The site on the large ribosomal subunit protein uL14 from Methanococcus maripaludis posed a problem of mixed chemistry. Its strands exposed largely nonpolar side chains, while charged and polar groups lay close by, so a binder had to cover a greasy surface without leaving those groups short of partners. The binder was a nanobody. All structures and binding outcomes described here were predicted by computer rather than measured.

Target sequence: MKGLGSNIVRSLPNGARLVCADNTGAKELEVIAVKNYVGTVRRLPAGGVGHMVFVSVKKGTPEMRKQVLPAIIIRQKKEYRRADGTRVKFEDNAAVIVTPEGTPKGSEIKGPVSKEAAERWPGVSRLAKIIH

Starting nanobody sequence: QVKLQESGGGLVQPGESLTLSCAVSVRISDNYLVGWYRQAPGKQREMVASILNSGYTNYLDSVKGRFTVSRDNTKNTVKLQMNSLKPEDTAIYYCNAMRLGGRRIYDYWGQGTQVTVSS

The two are predicted to dock like this:
Amino acid sequence: MKGLGSNIVRSLPNGARLVCADNTGAKELEVIAVKNYVGTVRRLPAGGVGHMVFVSVKKGTPEMRKQVLPAIIIRQKKEYRRADGTRVKFEDNAAVIVTPEGTPKGSEIKGPVSKEAAERWPGVSRLAKIIH
Amino acid sequence: QVKLQESGGGLVQPGESLTLSCAVSVRISDNYLVGWYRQAPGKQREMVASILNSGYTNYLDSVKGRFTVSRDNTKNTVKLQMNSLKPEDTAIYYCNAMRLGGRRIYDYWGQGTQVTVSS
Repeated sequence: MKGLGSNIVRSLPNGARLVCADNTGAKELEVIAVKNYVGTVRRLPAGGVGHMVFVSVKKGTPEMRKQVLPAIIIRQKKEYRRADGTRVKFEDNAAVIVTPEGTPKGSEIKGPVSKEAAERWPGVSRLAKIIH
Repeated sequence: QVKLQESGGGLVQPGESLTLSCAVSVRISDNYLVGWYRQAPGKQREMVASILNSGYTNYLDSVKGRFTVSRDNTKNTVKLQMNSLKPEDTAIYYCNAMRLGGRRIYDYWGQGTQVTVSS
């Protein structure tokens, strides 16, 4: 059985602001690109839980700001449906900063991690305290 | 392997304009984020502008409204139009291409082109 059967609503387009849920020193992120996006001419690229995005760090330590970094979306406010019919939403839009290979740069993740992110990204799963 | 070649830098006075050009050795219609970065002496490199294959753009707040990034699919180039230049825009400007597809993220850098805005 595959680990992901969810119909993720891709609610986080370019320009969306995300909370940085790790301890890297980044606080607020802006989505600037979605990895592996194959969109239509008329649709903006957008991400959701479990997707890797490239972000600009908008608030945080000076060292972290002004960088473009990969991040994995771990929570989204927009409701989506899982294969078992369960409807899921989170209280914020959040991501964690990762290496290009998907390994978290921080050592800690604050708050819950969506099942979709944890199943796709082992490094995120290893640091997750709570998986919903 | 992606090769990037910047051109168009130079010395200008405040309020003048420059156009930087980045020639990219691969088709930019492939899934790449192409961006312009700059680095002033003693400062960290910072993203100035970026453009996706779809044409979607992002800008550093301090250059928004003055700089415009665009892509020329026929020449496989990305341009940065820099208007109303200020002394604080003085830096080496680098082109970067970041591949968005595949299992790994690769990014590629040009050698840079100097932009100097006299005070």

Residues were numbered sequentially along each chain, not by an antibody scheme. At the start, the binder's CDR3 laid M98, L100 and I105 against target F54, while L33 in CDR1 and L52 and N58 in CDR2 covered target I32 and A33. Each mutant was compared with the reference, meaning the best design so far, which at first was the starting nanobody. All changes were in the binder.

The Y59F+L100P+R103K mutant was predicted to bind the target less avidly than the reference. Binder L100 had rested on target A33 and F54 and shared a main-chain hydrogen bond with target N36, whereas binder Y59 and R103 only grazed the surface. The mutant could not be placed reliably. Proline restricts the backbone and lacks an amide hydrogen, which made L100P the likeliest cause, though it was not tested alone.

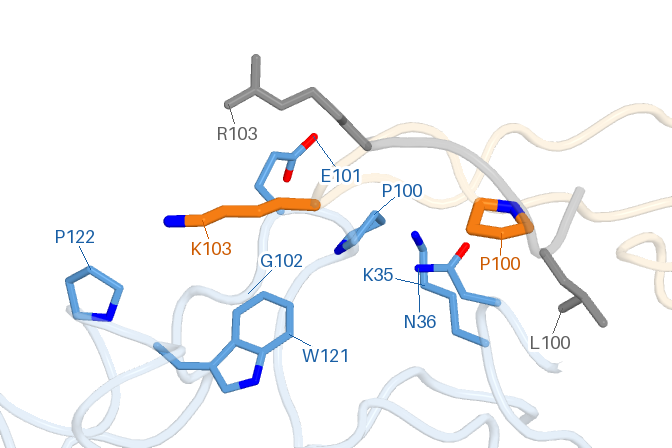
L100P and R103K overlaid on the reference pose near target K35, N36, E101 and W121, with old side chains gray, new ones orange and target residues blue. Here and below, any dashes link polar atoms that lie close in one sampled model; the text goes by what most predictions agree on, which may be fewer bonds.

For L33W+L100W, the modelled affinity seemed lower than that of the reference. Binder L33 had touched target I32, next to where binder L100 met target A33 and F54. No dependable pose emerged with the tryptophans. Both changes kept the side chains hydrophobic, so the size or shape of one or both indoles may have been the difficulty.

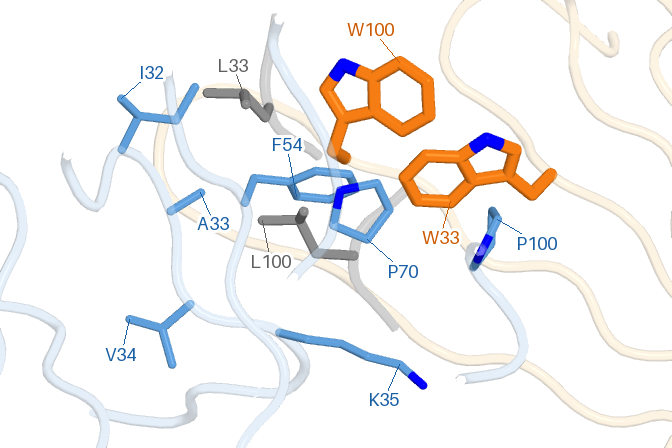
L100W and L33W beside target I32, A33, K35 and F54.

Tried Y56D+G102S; binding to the target dropped, per model. Binder Y56 had leaned on target N14, and the backbone of binder G102 had hydrogen-bonded to target K35 and N36. The new contacts were uncertain. Glycine permits turns that other residues resist, so serine may have distorted the CDR3 tip, but the new charge on CDR2 could also have contributed.

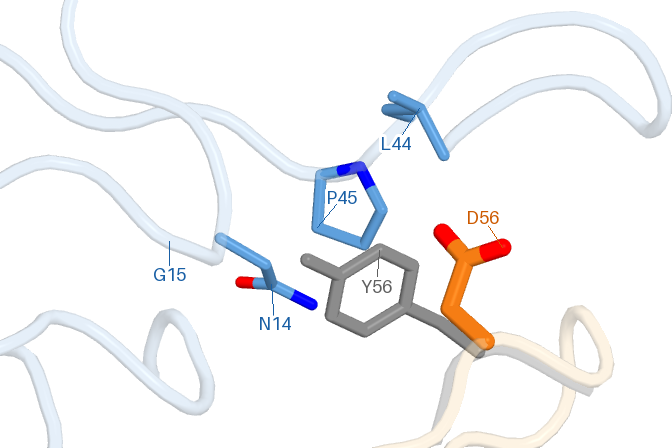
Y56D superimposed on the reference pose, with target N14, G15, L44 and P45.

Our calculations indicated that N31L+Y56R+G102K disfavored complex formation. Binder N31 had only brushed target N36, so the firmer contacts at stake again belonged to binder Y56 and G102. The mutant found no convincing position. A lysine at the loop tip would have cost flexibility and brought positive charge near target K35, either of which could have hurt.

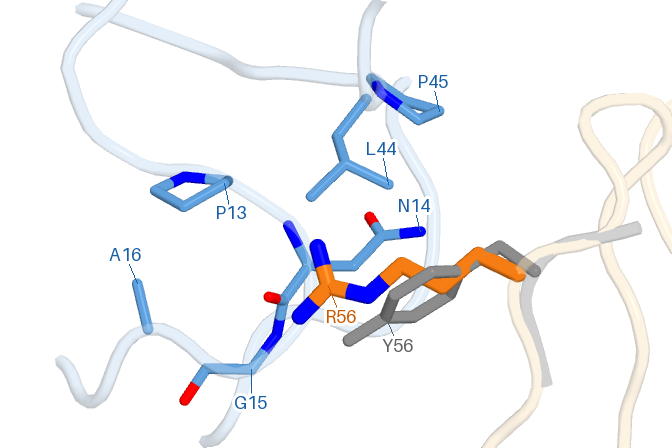
Y56R laid onto the reference pose among target P13, N14, L44 and P45.

The L100R+G101S mutant was expected to bind less avidly than the reference. Binder G101 had made only glancing contact with target K35 and N36, while L100 had supplied the nonpolar packing. With no trustworthy structure for the mutant, the explanation remained an inference: arginine's charge would be poorly solvated against target A33 and F54, and unwelcome beside target K35.

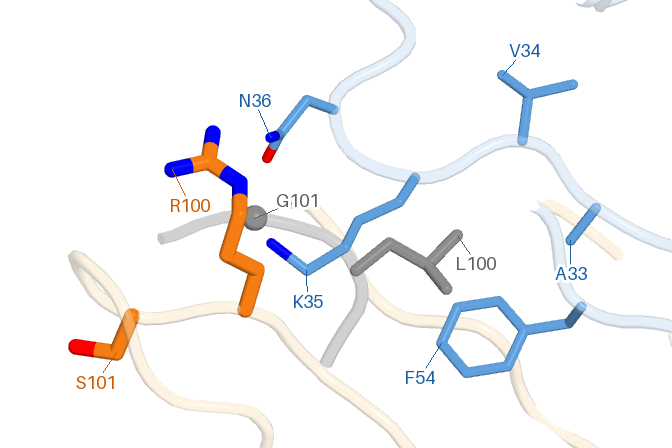
L100R and G101S mapped onto the reference pose by target A33, K35, N36 and F54.

Compared with the reference, L52I+Y56N appeared to have lower computed affinity. Binder L52 had sat against target A33, and binder Y56 against target N14. Isoleucine moves the branch point closer to the backbone, and asparagine offers less reach and surface than tyrosine. The mutant's placement was unresolved, so the contacts could not say which mattered.

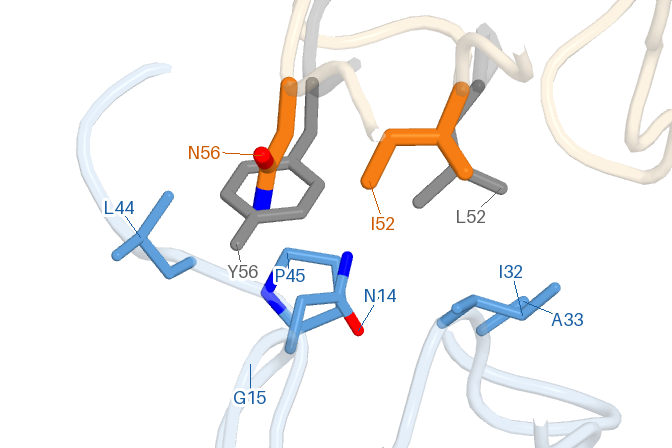
Y56N and L52I on the reference pose, alongside target N14, I32 and A33.

Tried Y56S+G102L; predicted binding fell. These changes removed the ring that had met target N14 and put a bulky side chain where the binder's backbone had approached target K35 and N36. The complex was poorly defined. Every replacement of binder G102 so far had come with a change at Y56, so their effects could not be separated.

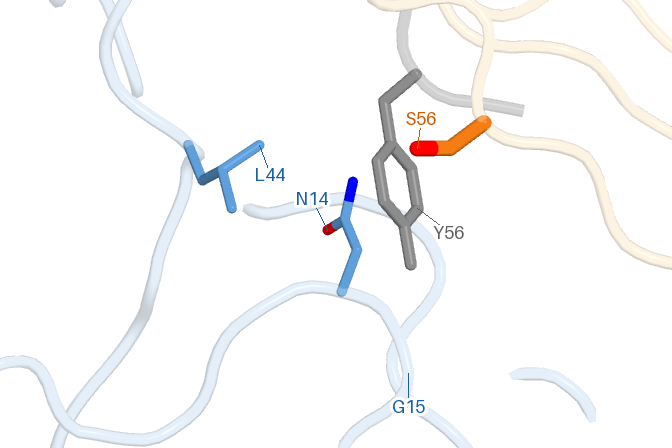
Y56S near target N14, G15 and L44.

By our calculations, Y56T+L100F disfavored formation of the complex. Threonine shortened the side chain facing target N14, while phenylalanine kept a nonpolar group at the position facing target A33 and F54. The model settled on no clear arrangement, and the result spoke only to the pair, not to either change alone.

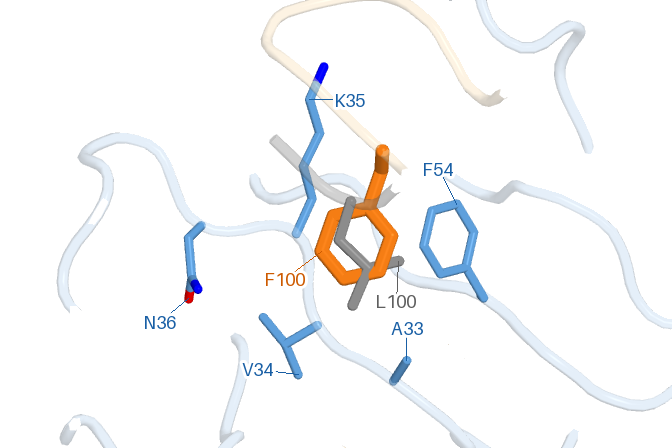
L100F with target A33, V34, K35, N36 and F54.

The N31S+G55D+N58Y mutant was likely, by prediction, to bind less avidly than the reference. Binder N58 had contacted target I32, binder N31 had hardly reached the target, and binder G55 had no lasting contact. New contacts could not be assigned. Losing the glycine might have altered the CDR2 turn, but the old contacts did not explain the loss.

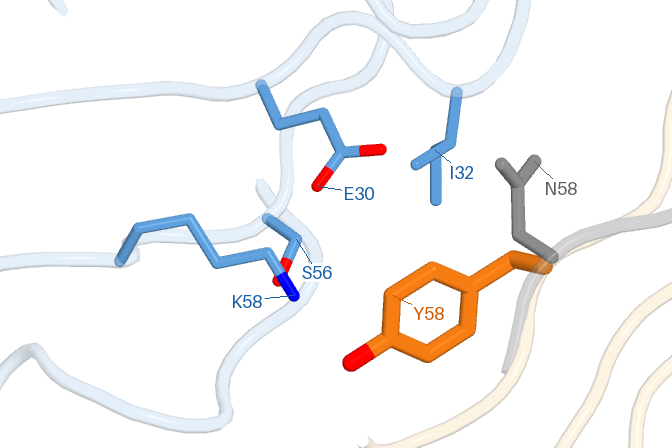
N58Y overlaid on the reference pose near target E30, I32, S56 and K58.

The predicted affinity of L52R+G101N+I105L was seemingly below that of the reference. Binder I105 had nestled among target K35, M52, F54, P70 and P100, where even an isomer might fit differently. L52R also brought a charge to the position facing nonpolar target A33. Either was a plausible cause, but the mutant's docking was too uncertain to decide.

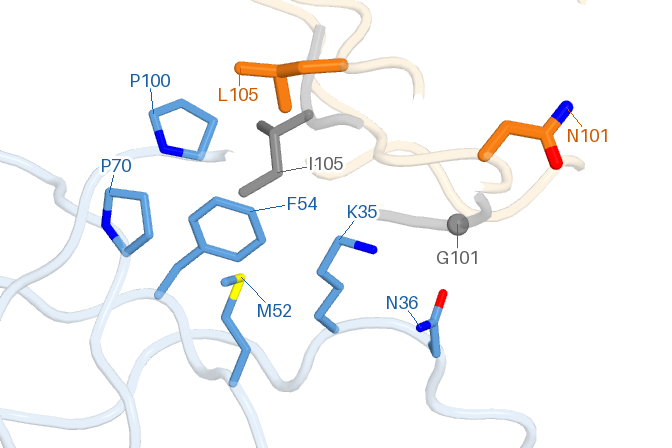
I105L and G101N set on the reference pose, with target K35, N36, M52, F54, P70 and P100.

Tried L100D+G102L; binding dropped, according to the model. No reliable pose replaced the original CDR3 contacts. Aspartate would have been costly to bury on target A33 and F54, and leucine may have hindered the turn that hydrogen-bonded to target K35 and N36. Charges of both signs at binder position 100 had now accompanied losses, though always with another change.

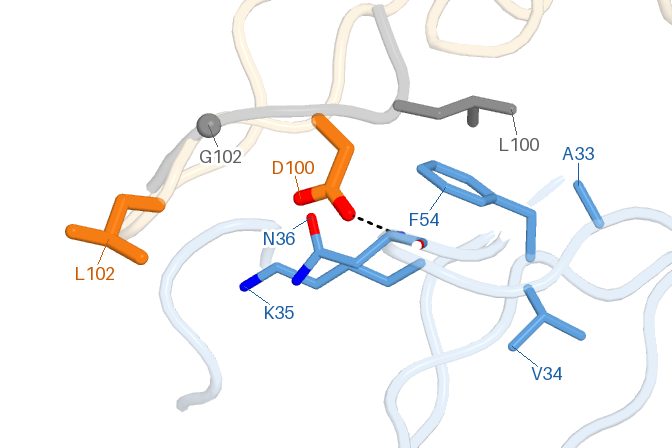
L100D and G102L superimposed on the reference pose beside target A33, K35, N36 and F54.

Our calculations indicated that Y56K+N58Y+L100F favored complex formation, and this mutant became the reference. Binder K56 exchanged the tyrosine's contact with target N14 for a salt bridge to target E30. Binder Y58 kept target I32 and extended to S56 and V68. Binder F100 lost the main-chain bond to target N36 but spread over target A33, V34, K35, V53 and F54.

The pose shifted as well. Binder L33 reached target F54, and binder N31 and R103 hydrogen-bonded to the backbones of target N36 and R120, respectively, while binder G102 and I105 let go of target K35. Broader aromatic coverage of the strands probably helped. However, L100F and N58Y had each appeared in a losing mutant, so the credit belonged to the combination.

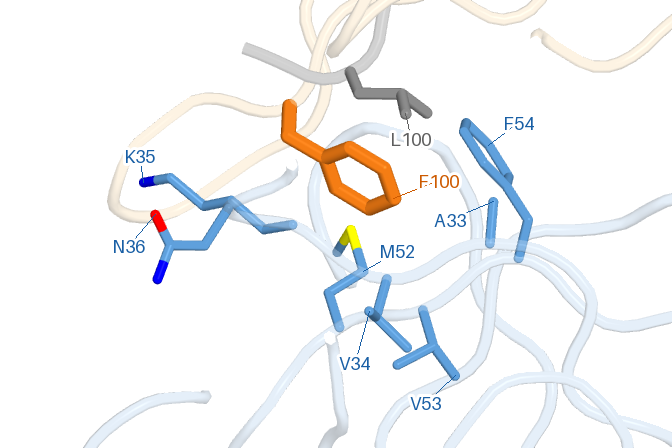
L100F amid target A33, V34, K35, V53 and F54.

The Y32W+D107Q mutant was predicted to bind far more avidly than the reference, and it took over that role with the earlier changes retained. Binder D107 had lain close to target E101, acid beside acid, whereas neutral Q107 rested on target P100. Neither tyrosine nor tryptophan at binder position 32 held a steady contact. Binder G102 regained its backbone bond to target K35, binder R103 traded its hydrogen bond for packing against target R120 and W121, and binder N31 lost its bond to target N36. Relief of charge repulsion was the simplest reading, although an indirect contribution from W32 could not be excluded.

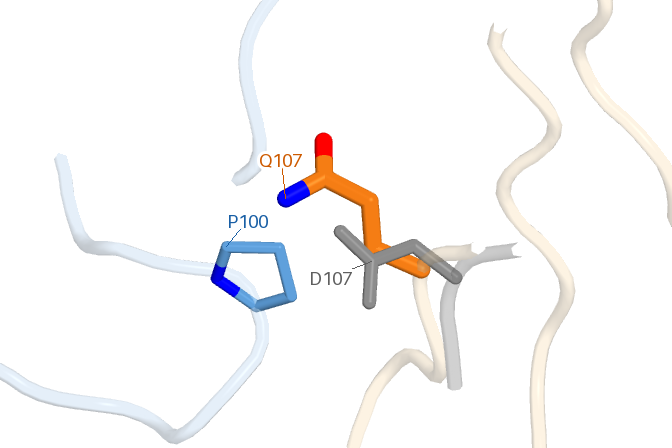
D107Q next to target P100.

With S29T+K56T+F100M, the computed affinity appeared far lower than that of the reference. Binder M100 still met target A33, V34, K35 and F54 but no longer reached V53. Binder positions 29 and 56 had no persistent contact before or after, the K56 salt bridge having already lapsed in the reference. Binder G102 switched its backbone bond from target K35 to R120, and binder R103 left target W121. New hydrogen bonds from binder D30 and N31 to target N36 evidently did not compensate. Flexible methionine may have seated CDR3 less well than a flat ring, though the threonines could have acted indirectly.

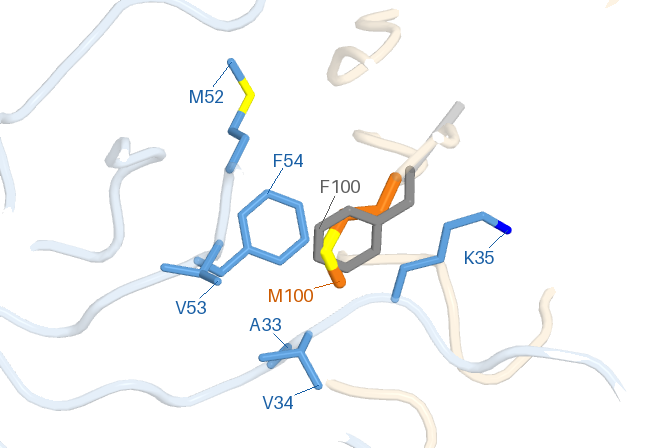
F100M with target A33, V34, K35, V53 and F54.

Tried Y58M+R104M; modelled binding dropped sharply. Binder M58 kept target I32 but gave up the tyrosine's reach to S56 and V68. Binder R104 had formed a salt bridge with target E101 and lain against target W121, whereas M104 merely touched E101. Binder N31 recovered its bond to the backbone of target N36. The loss probably reflected reduced strand coverage, the missing charge pair, or both.

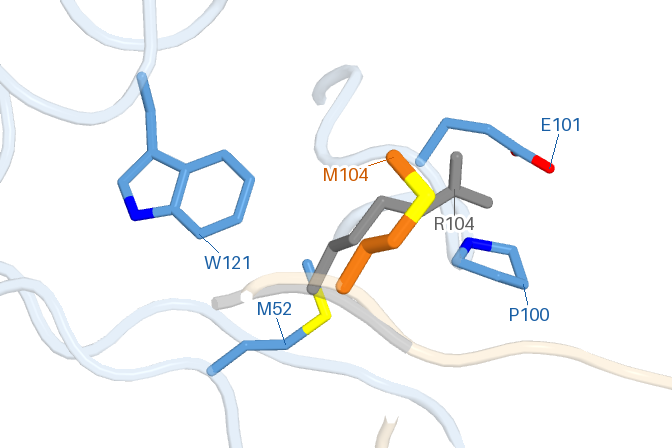
R104M near target M52, P100, E101 and W121.

The calculations indicated that N31G+W32F+Y58S strongly disfavored complex formation. Binder N31 had only skimmed target N36 and F54, and binder W32 had no stable partner on the target, so the main direct contact at stake was that of binder Y58 with target I32, S56 and V68. The mutant yielded no credible pose. Serine was probably too small to span that patch, although the CDR1 changes might also have unsettled their loop.

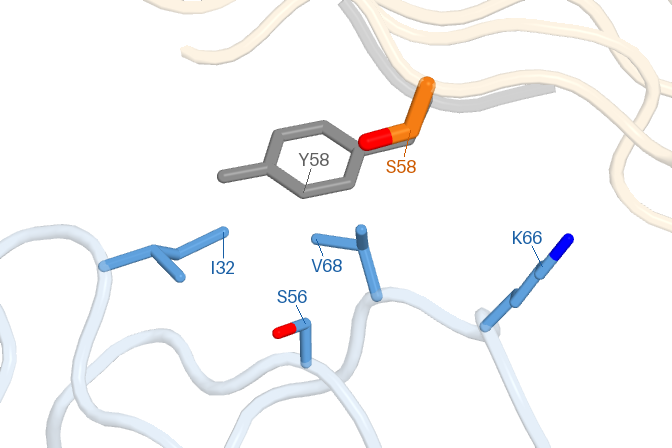
Y58S laid onto the reference pose by target I32, S56, K66 and V68.

The best design overall carried Y32W+Y56K+N58Y+L100F+D107Q. It was predicted to bind far better than the starting nanobody, and its interface was modelled with confidence.

Final sequence: QVKLQESGGGLVQPGESLTLSCAVSVRISDNWLVGWYRQAPGKQREMVASILNSGKTYYLDSVKGRFTVSRDNTKNTVKLQMNSLKPEDTAIYYCNAMRFGGRRIYQYWGQGTQVTVSS

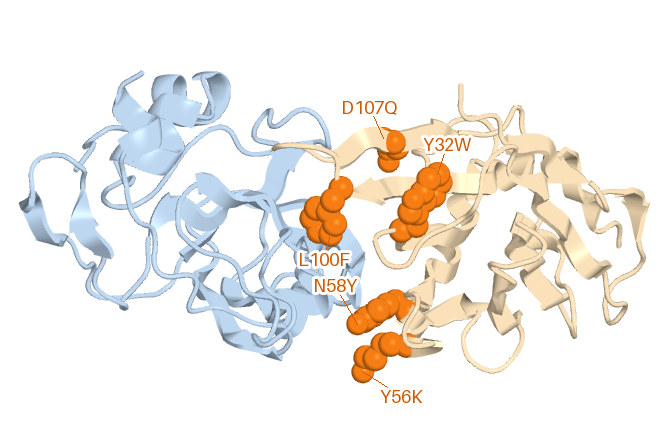
The whole final complex, with the target pale blue, the binder pale orange and the side chains that differ from the start as orange spheres.

Taken together, the predictions favored broad nonpolar coverage of the target's strands. In the best combination, binder F100 lay over target A33, V53 and F54, and binder Y58 spanned target I32, S56 and V68, supported by hydrophobic side chains at binder L33, M47, L52, M98 and I105. Around that core, they favored a positive binder R104 against target E101, a neutral Q107 beside target P100, and glycines at binder 101 and 102, whose backbones bonded to target K35. Binder R103 lay on target R120 and W121, and binder D61 paired with target K66.

The predictions argued against an acid near target E101, against charge or proline at binder 100, against replacing the CDR3 glycines, and against giving up the rings at binder 58 and 100. Tryptophan at binder 100 also appeared in a losing mutant, so bulk alone did not seem to be enough. Because every mutant carried several changes, each of these preferences remained an inference from combinations.